Scientist: The target is a UPF0033 domain-containing protein. The site is an acidic surface where a strand, a helix and their adjoining loops meet, and the binder is a nanobody.

Target sequence: MENESGEPDYDQELDTRGLYCPEPLFEVRNLSETLEVGDCFKVIADDPAAEEDLKRWAKRTETKLVEFQKDGEDLIFYFKKMK

Starting nanobody: QVQLVESGGGLVQPGGSLRLSCVASGFSISNDYRYGMGWFRQAPGKEREGLSRIRSGRRGSTSYSDSVKGRFTISRDNAKNTVYLQMNSLKPEDTAVYYCARGLYYTRYSWRVDYWGQGTQVTVSS

Computed backbone of the complex, before any changes:
Amino acid sequence: MENESGEPDYDQELDTRGLYCPEPLFEVRNLSETLEVGDCFKVIADDPAAEEDLKRWAKRTETKLVEFQKDGEDLIFYFKKMK
Amino acid sequence: QVQLVESGGGLVQPGGSLRLSCVASGFSISNDYRYGMGWFRQAPGKEREGLSRIRSGRRGSTSYSDSVKGRFTISRDNAKNTVYLQMNSLKPEDTAVYYCARGLYYTRYSWRVDYWGQGTQVTVSS
Repeated sequence: MENESGEPDYDQELDTRGLYCPEPLFEVRNLSETLEVGDCFKVIADDPAAEEDLKRWAKRTETKLVEFQKDGEDLIFYFKKMK
Repeated sequence: QVQLVESGGGLVQPGGSLRLSCVASGFSISNDYRYGMGWFRQAPGKEREGLSRIRSGRRGSTSYSDSVKGRFTISRDNAKNTVYLQMNSLKPEDTAVYYCARGLYYTRYSWRVDYWGQGTQVTVSS
């Protein structure tokens, strides 16, 4: 579900800018372990490797990638925990 | 420096109400998924008892112990980085020192306190 600005809604936000592979993935995995099924979360990264790493992680864990955006060097992911 | 400063304690008659406040500094109570805030109390001669907690995030999920459910309400004001405990229908057995606490979540179920406030005395008596 989207908020009034058109951004997907989320409960938790995780900023991994300044971190490099594999650290953003570790942080996202740790966050996901604290969430319940149905929870939505936003991740920000600026390591170019994070796009493939997080997309692949989401596929392996059956986490829904609701939306992906690029804003300059920032990579912005909106995920939903499905299982 | 992480600091938690409680206020709002005092003397109240049975059936009365009090609102405790806990001002947090040195971290955000809402912006880091690892953290949650809680209220605990310790009566003379008893072990410290967990009463309520509120998670970080936009939803701010809450939980309560059976001993206070329905009478106490945890809430927060993120702009003031402050957590509250509204205590209604107070009973003499609620007399205790009340502590604000920050906890760390390792899983959705596992939580461990890493910082305590100094405590504020609540006394419920005629």

How do they fit together?

Colleague: All the structures and binding effects here are predictions, not measurements. Numbering runs sequentially along each chain, without an antibody scheme. Binder Y33, in CDR1, rests against target Q12, L14, N30, L31 and T34. In CDR2, S56, R58 and R59 hydrogen-bond along target Y10 to Q12, with salt bridges to D9 and D39. Binder R55, also in CDR2, and R108, in CDR3, hold the end of the target helix.

Scientist: Each variant is compared with its parent, the best design so far. Take R55K with Y106L. Binder R55 hydrogen-bonds to the backbone of target T34, which Y106 in CDR3 only grazes. Verdict on the pair?

Colleague: Beneficial, by prediction, so this becomes the parent. K55 keeps the hydrogen bond, and L106 makes no lasting contact. The contacts don't explain the gain, and neither mutation can be credited alone.

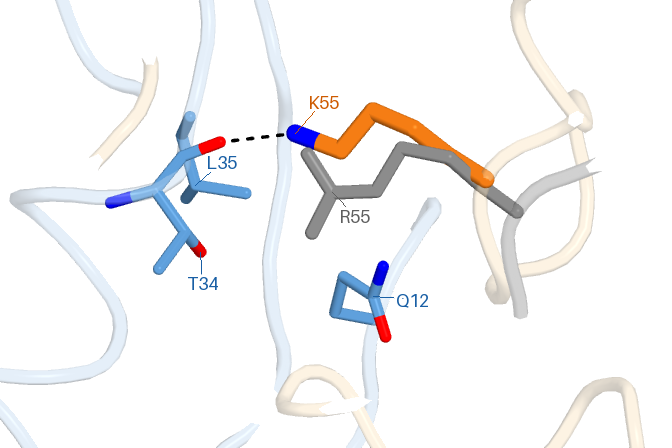
R55K near target Q12, T34 and L35, with the old side chain gray, the new one orange and target residues blue. Only one of the repeated predictions is pictured each time, with dashes for its possible hydrogen bonds; some don't hold up in repeat predictions, and the text doesn't count them.

Scientist: K55G removes the side chain that bonds to target T34. Would this variant bind more weakly than the parent, or more strongly?

Colleague: Far more weakly, the predictions say, and no reliable binding pose emerges. Lysine probably anchors the loop by donating a hydrogen bond to a backbone carbonyl at the helix end. Glycine has no such reach and may also loosen CDR2.

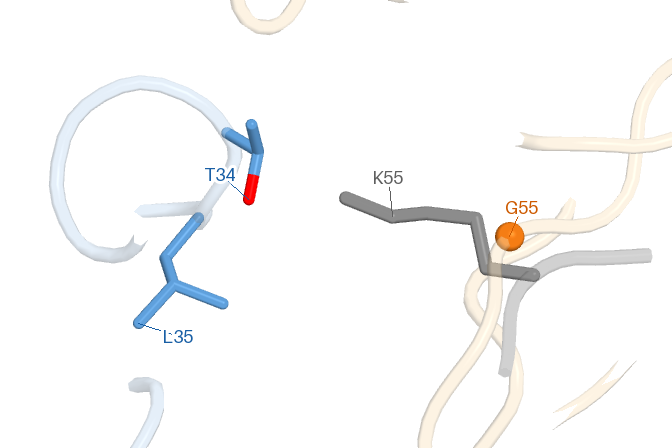
K55G beside target T34 and L35.

Scientist: Consider G60I with Y105H. Binder G60 in CDR2 brushes target D11, and Y105 in CDR3 brushes target T34. Is the effect on affinity positive, negative or null?

Colleague: Predicted to be strongly negative, with the binder's placement now uncertain. Isoleucine may strain a turn suited to glycine, or histidine may support CDR3 poorly, but the two effects can't be separated.

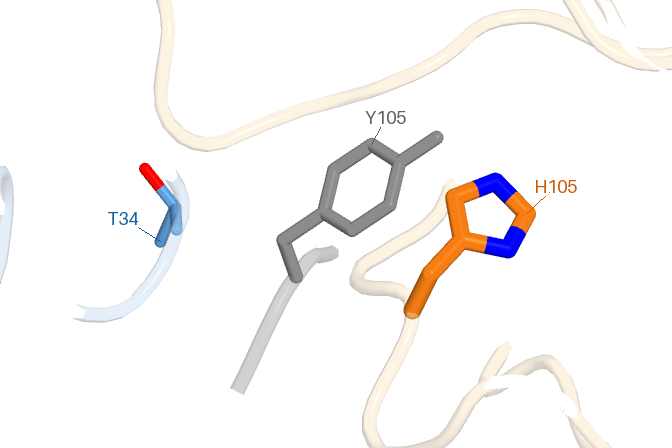
Y105H near target T34, with the variant laid onto the parent's pose.

Scientist: S56D and G57K are neighbors in CDR2. S56 hydrogen-bonds to target Q12 through both backbone and side chain, while G57 lightly touches target D11 and Q12. Is this variant a stronger or weaker candidate?

Colleague: Much weaker, it seems, as the complex can't be modelled with confidence. Aspartate brings negative charge toward an acidic surface, and lysine adds bulk close to the target. Either could be responsible.

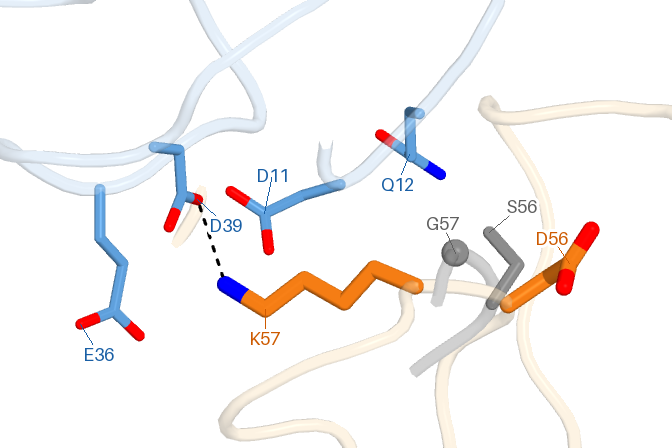
G57K and S56D with target D11, Q12, E36 and D39.

Scientist: Binder S28, in CDR1, has no regular contact with the target, and K55 has its bond to target T34. Verdict on S28A with K55G?

Colleague: Highly detrimental in the predictions, again without a dependable pose. K55G does that by itself, so all we learn about S28A is that it fails to compensate.

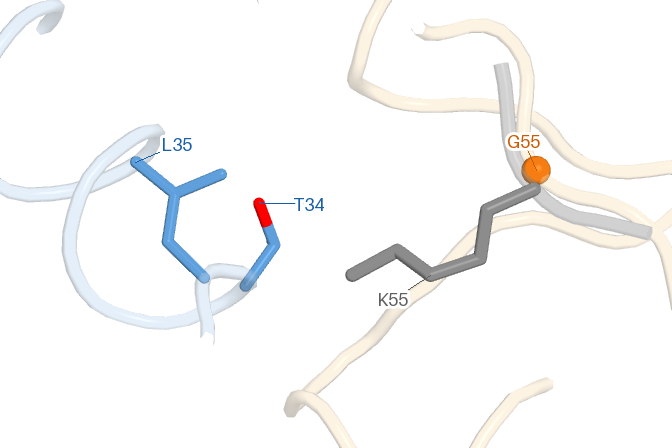
K55G near target T34 and L35.

Scientist: Binder Y33 lies across the target's strand and helix. R58 forms a salt bridge with target D9, and both packs against and hydrogen-bonds to Y10 and D11. Would Y33F with R58H bind more weakly or more strongly?

Colleague: Far more weakly is the expectation, and the pose is unresolved. Phenylalanine keeps the ring but drops the hydroxyl, while histidine is shorter than arginine and mostly uncharged. Losing the salt bridge is a plausible cause, though Y33F may contribute.

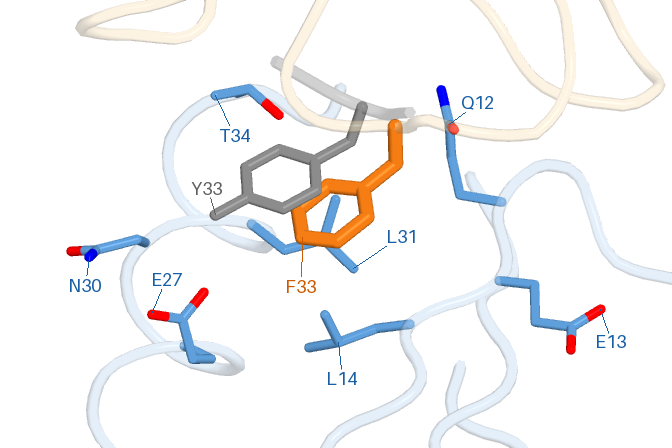
Y33F among target Q12, L14, E27, N30, L31 and T34.

Scientist: S61R in CDR2 comes with W111Y in CDR3. Neither old residue steadily touches the target. Is the effect on affinity positive, negative or null?

Colleague: Positive, as computed, and both mutations carry forward. R61 lies against target E36 and forms a salt bridge with D39, while Y111 stays out of contact. A long, positive side chain reaching acids that serine cannot is the likely reason, although this pair alone doesn't establish it.

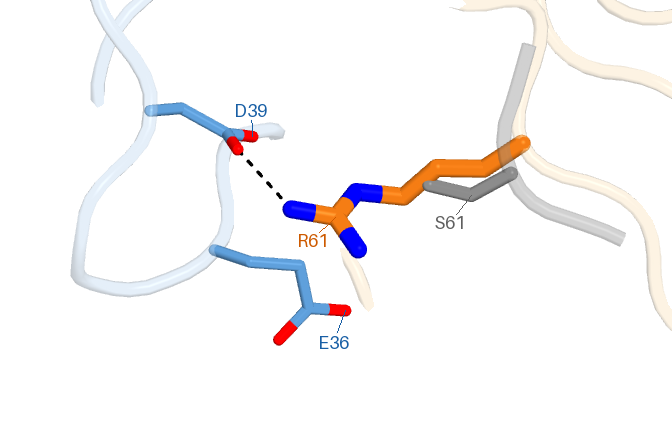
S61R beside target E36 and D39.

Scientist: Now K55N with R61S. Binder K55 bonds to the target's T34 backbone, and R61 engages target E36 and D39. A stronger or weaker candidate?

Colleague: Much weaker, it appears from the predictions, which give no trustworthy pose. Both mutations shorten a side chain and remove a positive charge. Asparagine can donate hydrogen bonds, but it may fall short of the helix.

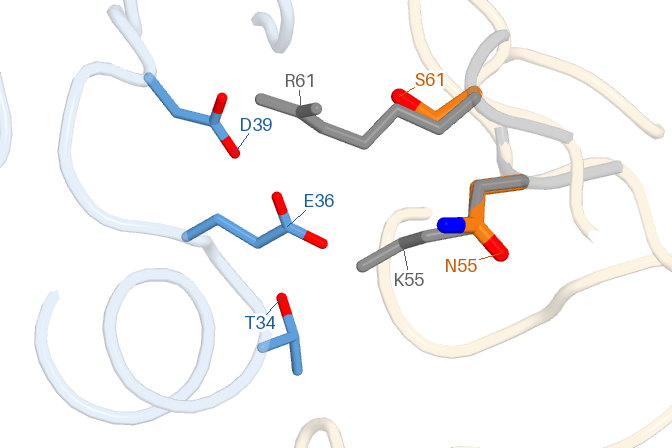
R61S and K55N with target T34, E36 and D39.

Scientist: G103 and S110 are in CDR3, and neither has a lasting target contact. Verdict on G103L with S110E?

Colleague: Predicted to be beneficial, making this the parent. Neither new residue engages the target, but binder R108 now also packs against target L35. One or both mutations may influence how CDR3 sits, though that is only an inference.

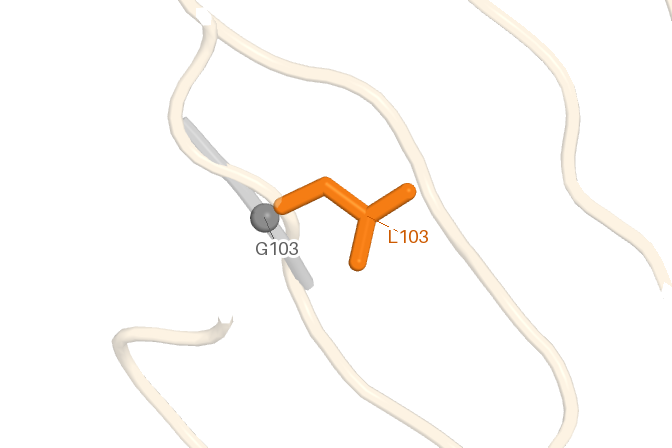
G103L, with no target residue close enough to be drawn.

Scientist: What about R58L with R108K? Binder R58 grips target D9 to D11. R108 shares a backbone hydrogen bond with target E33, packs along T34 to E36, and forms a salt bridge with E36, near the like-charged target K81. Weaker or stronger than the parent?

Colleague: Far weaker, as modelled. Both positions keep their backbone-to-backbone bonds and some packing, but the salt bridges to target D9 and E36 disappear, as does the hydrogen bond to Y10. Binder R59 trades its backbone bond to target D11 for packing and a salt bridge. Arginine's broad, hydrogen-bonding tip probably matters at one or both mutated positions.

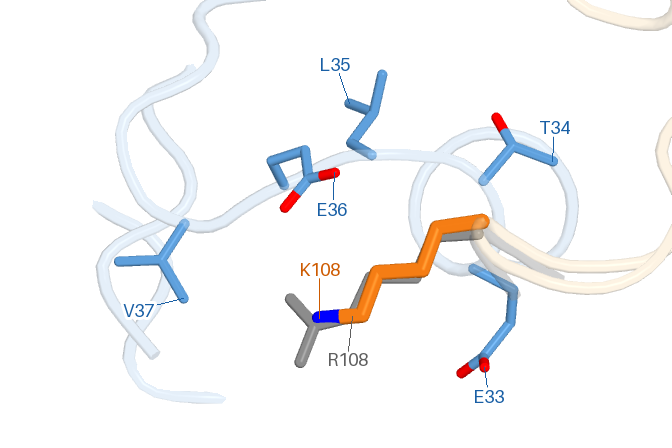
R108K alongside target E33, T34, L35, E36 and V37.

Scientist: R112A trims a CDR3 arginine that has no consistent target contact. Is the effect on affinity positive, negative or null?

Colleague: About null in the predictions, so the parent stays. A112 makes no steady contact either. Even against an acidic target, positive charge seems to add little without a partner in reach.

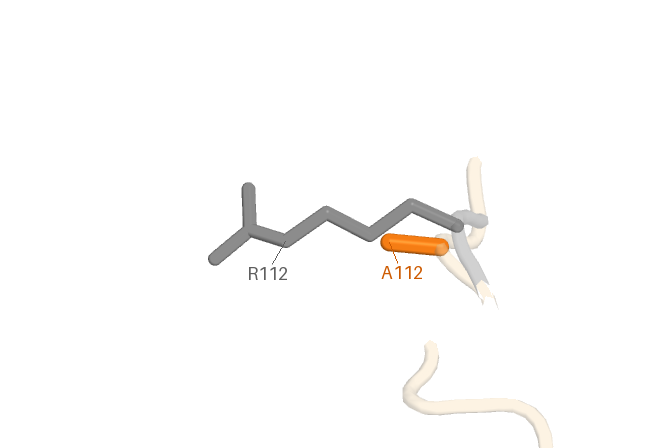
R112A, with no target residue near enough to show.

Scientist: Binder D32 in CDR1 grazes target Q12, and R58 holds target D9 to D11. Would D32Y with R58Y be a stronger or weaker candidate?

Colleague: Much weaker, it seems, with no convincing complex predicted. Tyrosine offers bulk but cannot replace a salt bridge. That fits the other R58 variants, although each carries a second mutation that could share the blame.

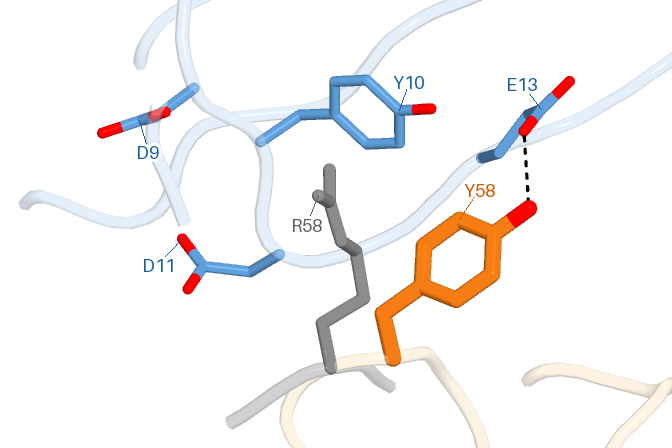
R58Y near target D9, Y10, D11 and E13.

Scientist: In this parent, binder Y33 covers target Q12, L14, N30, L31 and T34, and also hydrogen-bonds to E27. Verdict on Y33T?

Colleague: Severely detrimental, by prediction, and the binder has no clear placement. Threonine retains a hydroxyl but is probably too small to cover the target leucines or reach E27.

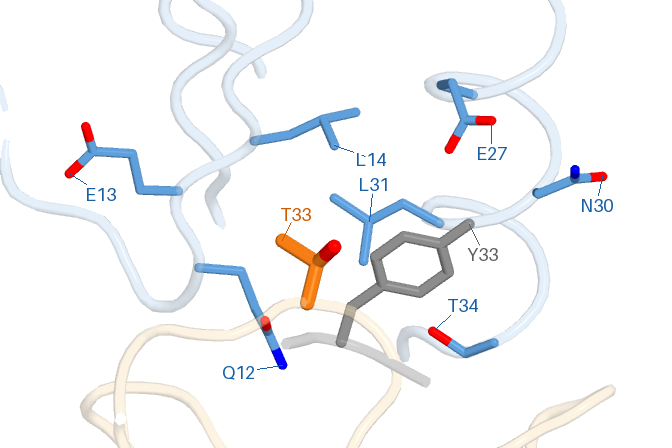
Y33T among target Q12, L14, E27, N30, L31 and T34.

Scientist: Take R61S alone, at the arginine that lies against target E36 and pairs with D39. Would it bind more weakly than the parent, or more strongly?

Colleague: More weakly, the predictions suggest. S61 makes no lasting contact, which supports a real contribution from the arginine. The loss is smaller than with K55N included, hinting that asparagine is also costly, though the parents differ.

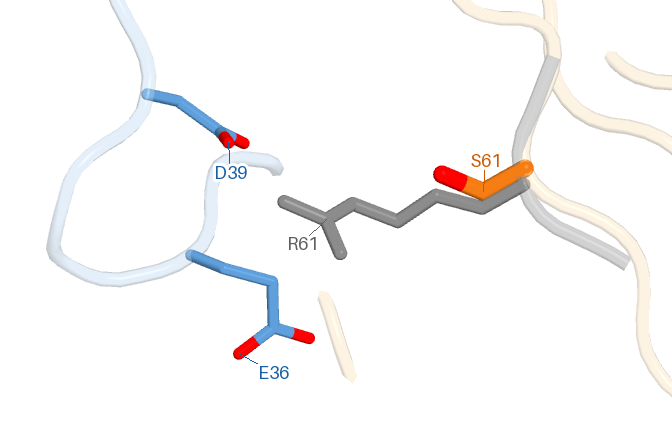
R61S beside target E36 and D39.

Scientist: Y111W restores tryptophan in CDR3, where tyrosine has no steady hold on the target. Is the effect on affinity positive, negative or null?

Colleague: Positive, as computed, and this becomes the parent. W111 is also out of contact, while binder K55 gains packing against target T34 and R108 loses it against target L35. The benefit may be indirect, through loop support. It also suggests that S61R supplies the gain when paired with W111Y.

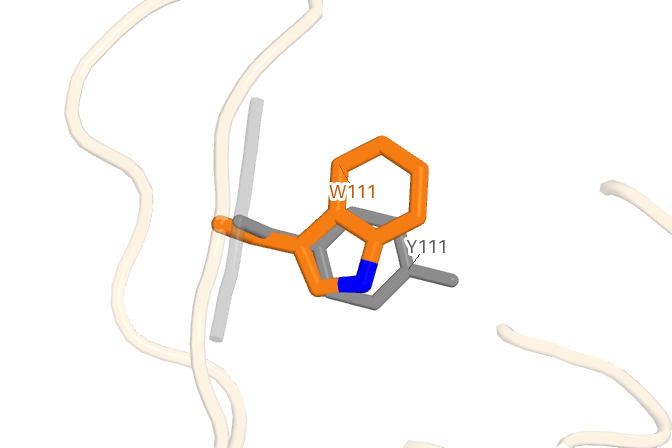
Y111W, with no target residue within drawing distance.

Scientist: Binder R59 bonds to target D11 through its backbone and forms a salt bridge with D39. Y105 just brushes target T34. Is R59K with Y105I a stronger or weaker candidate?

Colleague: Neither; it is predicted to be about equivalent, so the parent stays. K59 keeps both interactions and packs against target D11. I105 packs against target T34, while K55 stops doing so. Lysine seems an adequate substitute here, though opposing effects could be cancelling.

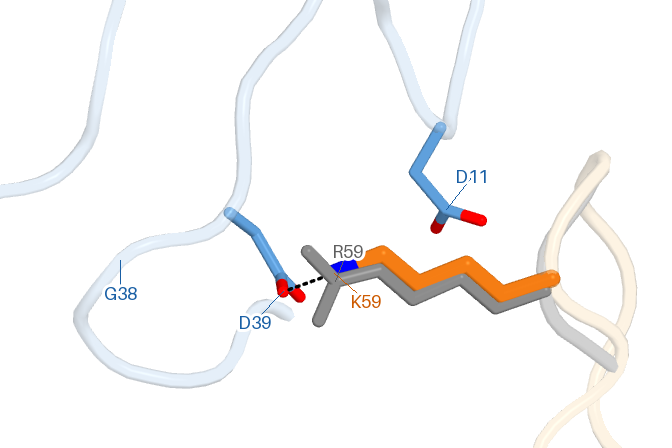
R59K near target D11, G38 and D39.

Scientist: Binder G57 makes only glancing contact with target D11 and Q12. Verdict on G57K alone?

Colleague: Very detrimental in the predictions, leaving no reliable pose. The loop probably needs glycine's small size or unusual backbone angles, whatever the appeal of added positive charge. This could account for the loss seen together with S56D, whose own effect remains unknown.

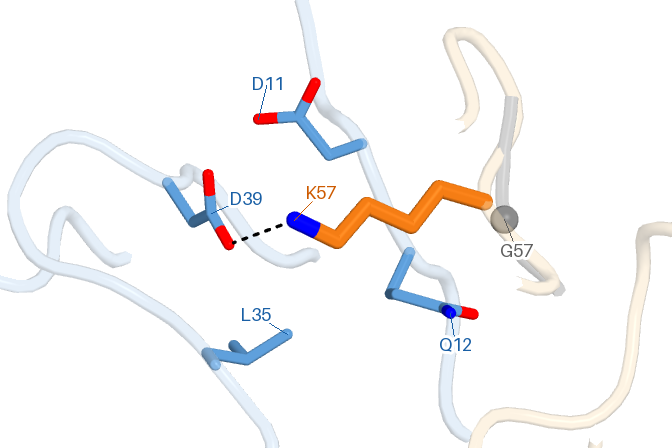
G57K near target D11, Q12, L35 and D39.

Scientist: Which design comes out best overall?

Colleague: The one carrying R55K, S61R, G103L, Y106L and S110E, with W111 as at the start. It has a confidently modelled interface and is predicted to be a far better binder than the starting design.

Its sequence: QVQLVESGGGLVQPGGSLRLSCVASGFSISNDYRYGMGWFRQAPGKEREGLSRIKSGRRGRTSYSDSVKGRFTISRDNAKNTVYLQMNSLKPEDTAVYYCARLLYLTRYEWRVDYWGQGTQVTVSS

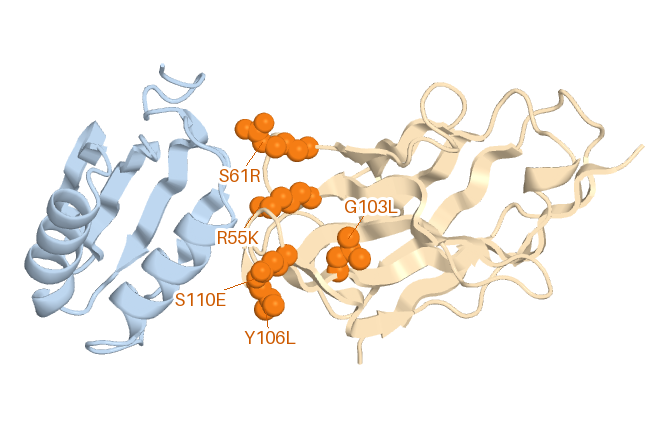
The final complex, with the target pale blue, the binder pale orange and side chains that differ from the start as orange spheres.

Scientist: So what does this target want from a binder?

Colleague: The predictions favor an aromatic contact accompanied by well-placed positive side chains. Binder Y33 covers target L14 and L31 and bonds to E27. Position 55 suits a long hydrogen-bond donor, such as lysine, for the target's T34 backbone, while S56 bonds to target Q12. Arginines at binder 58, 61 and 108 pair with target D9, D39 and E36, respectively, though only 61 is tested alone. Position 59 appears to accept arginine or lysine. Away from the interface, tryptophan is preferred to tyrosine at 111, and L103 with E110 is favored as a pair.

The predictions argue against small residues at binder 33 or 55, giving up those salt bridges, or putting bulk at G57 and possibly G60. Positive charge is expected to help where it reaches a partner and the loop has room for it.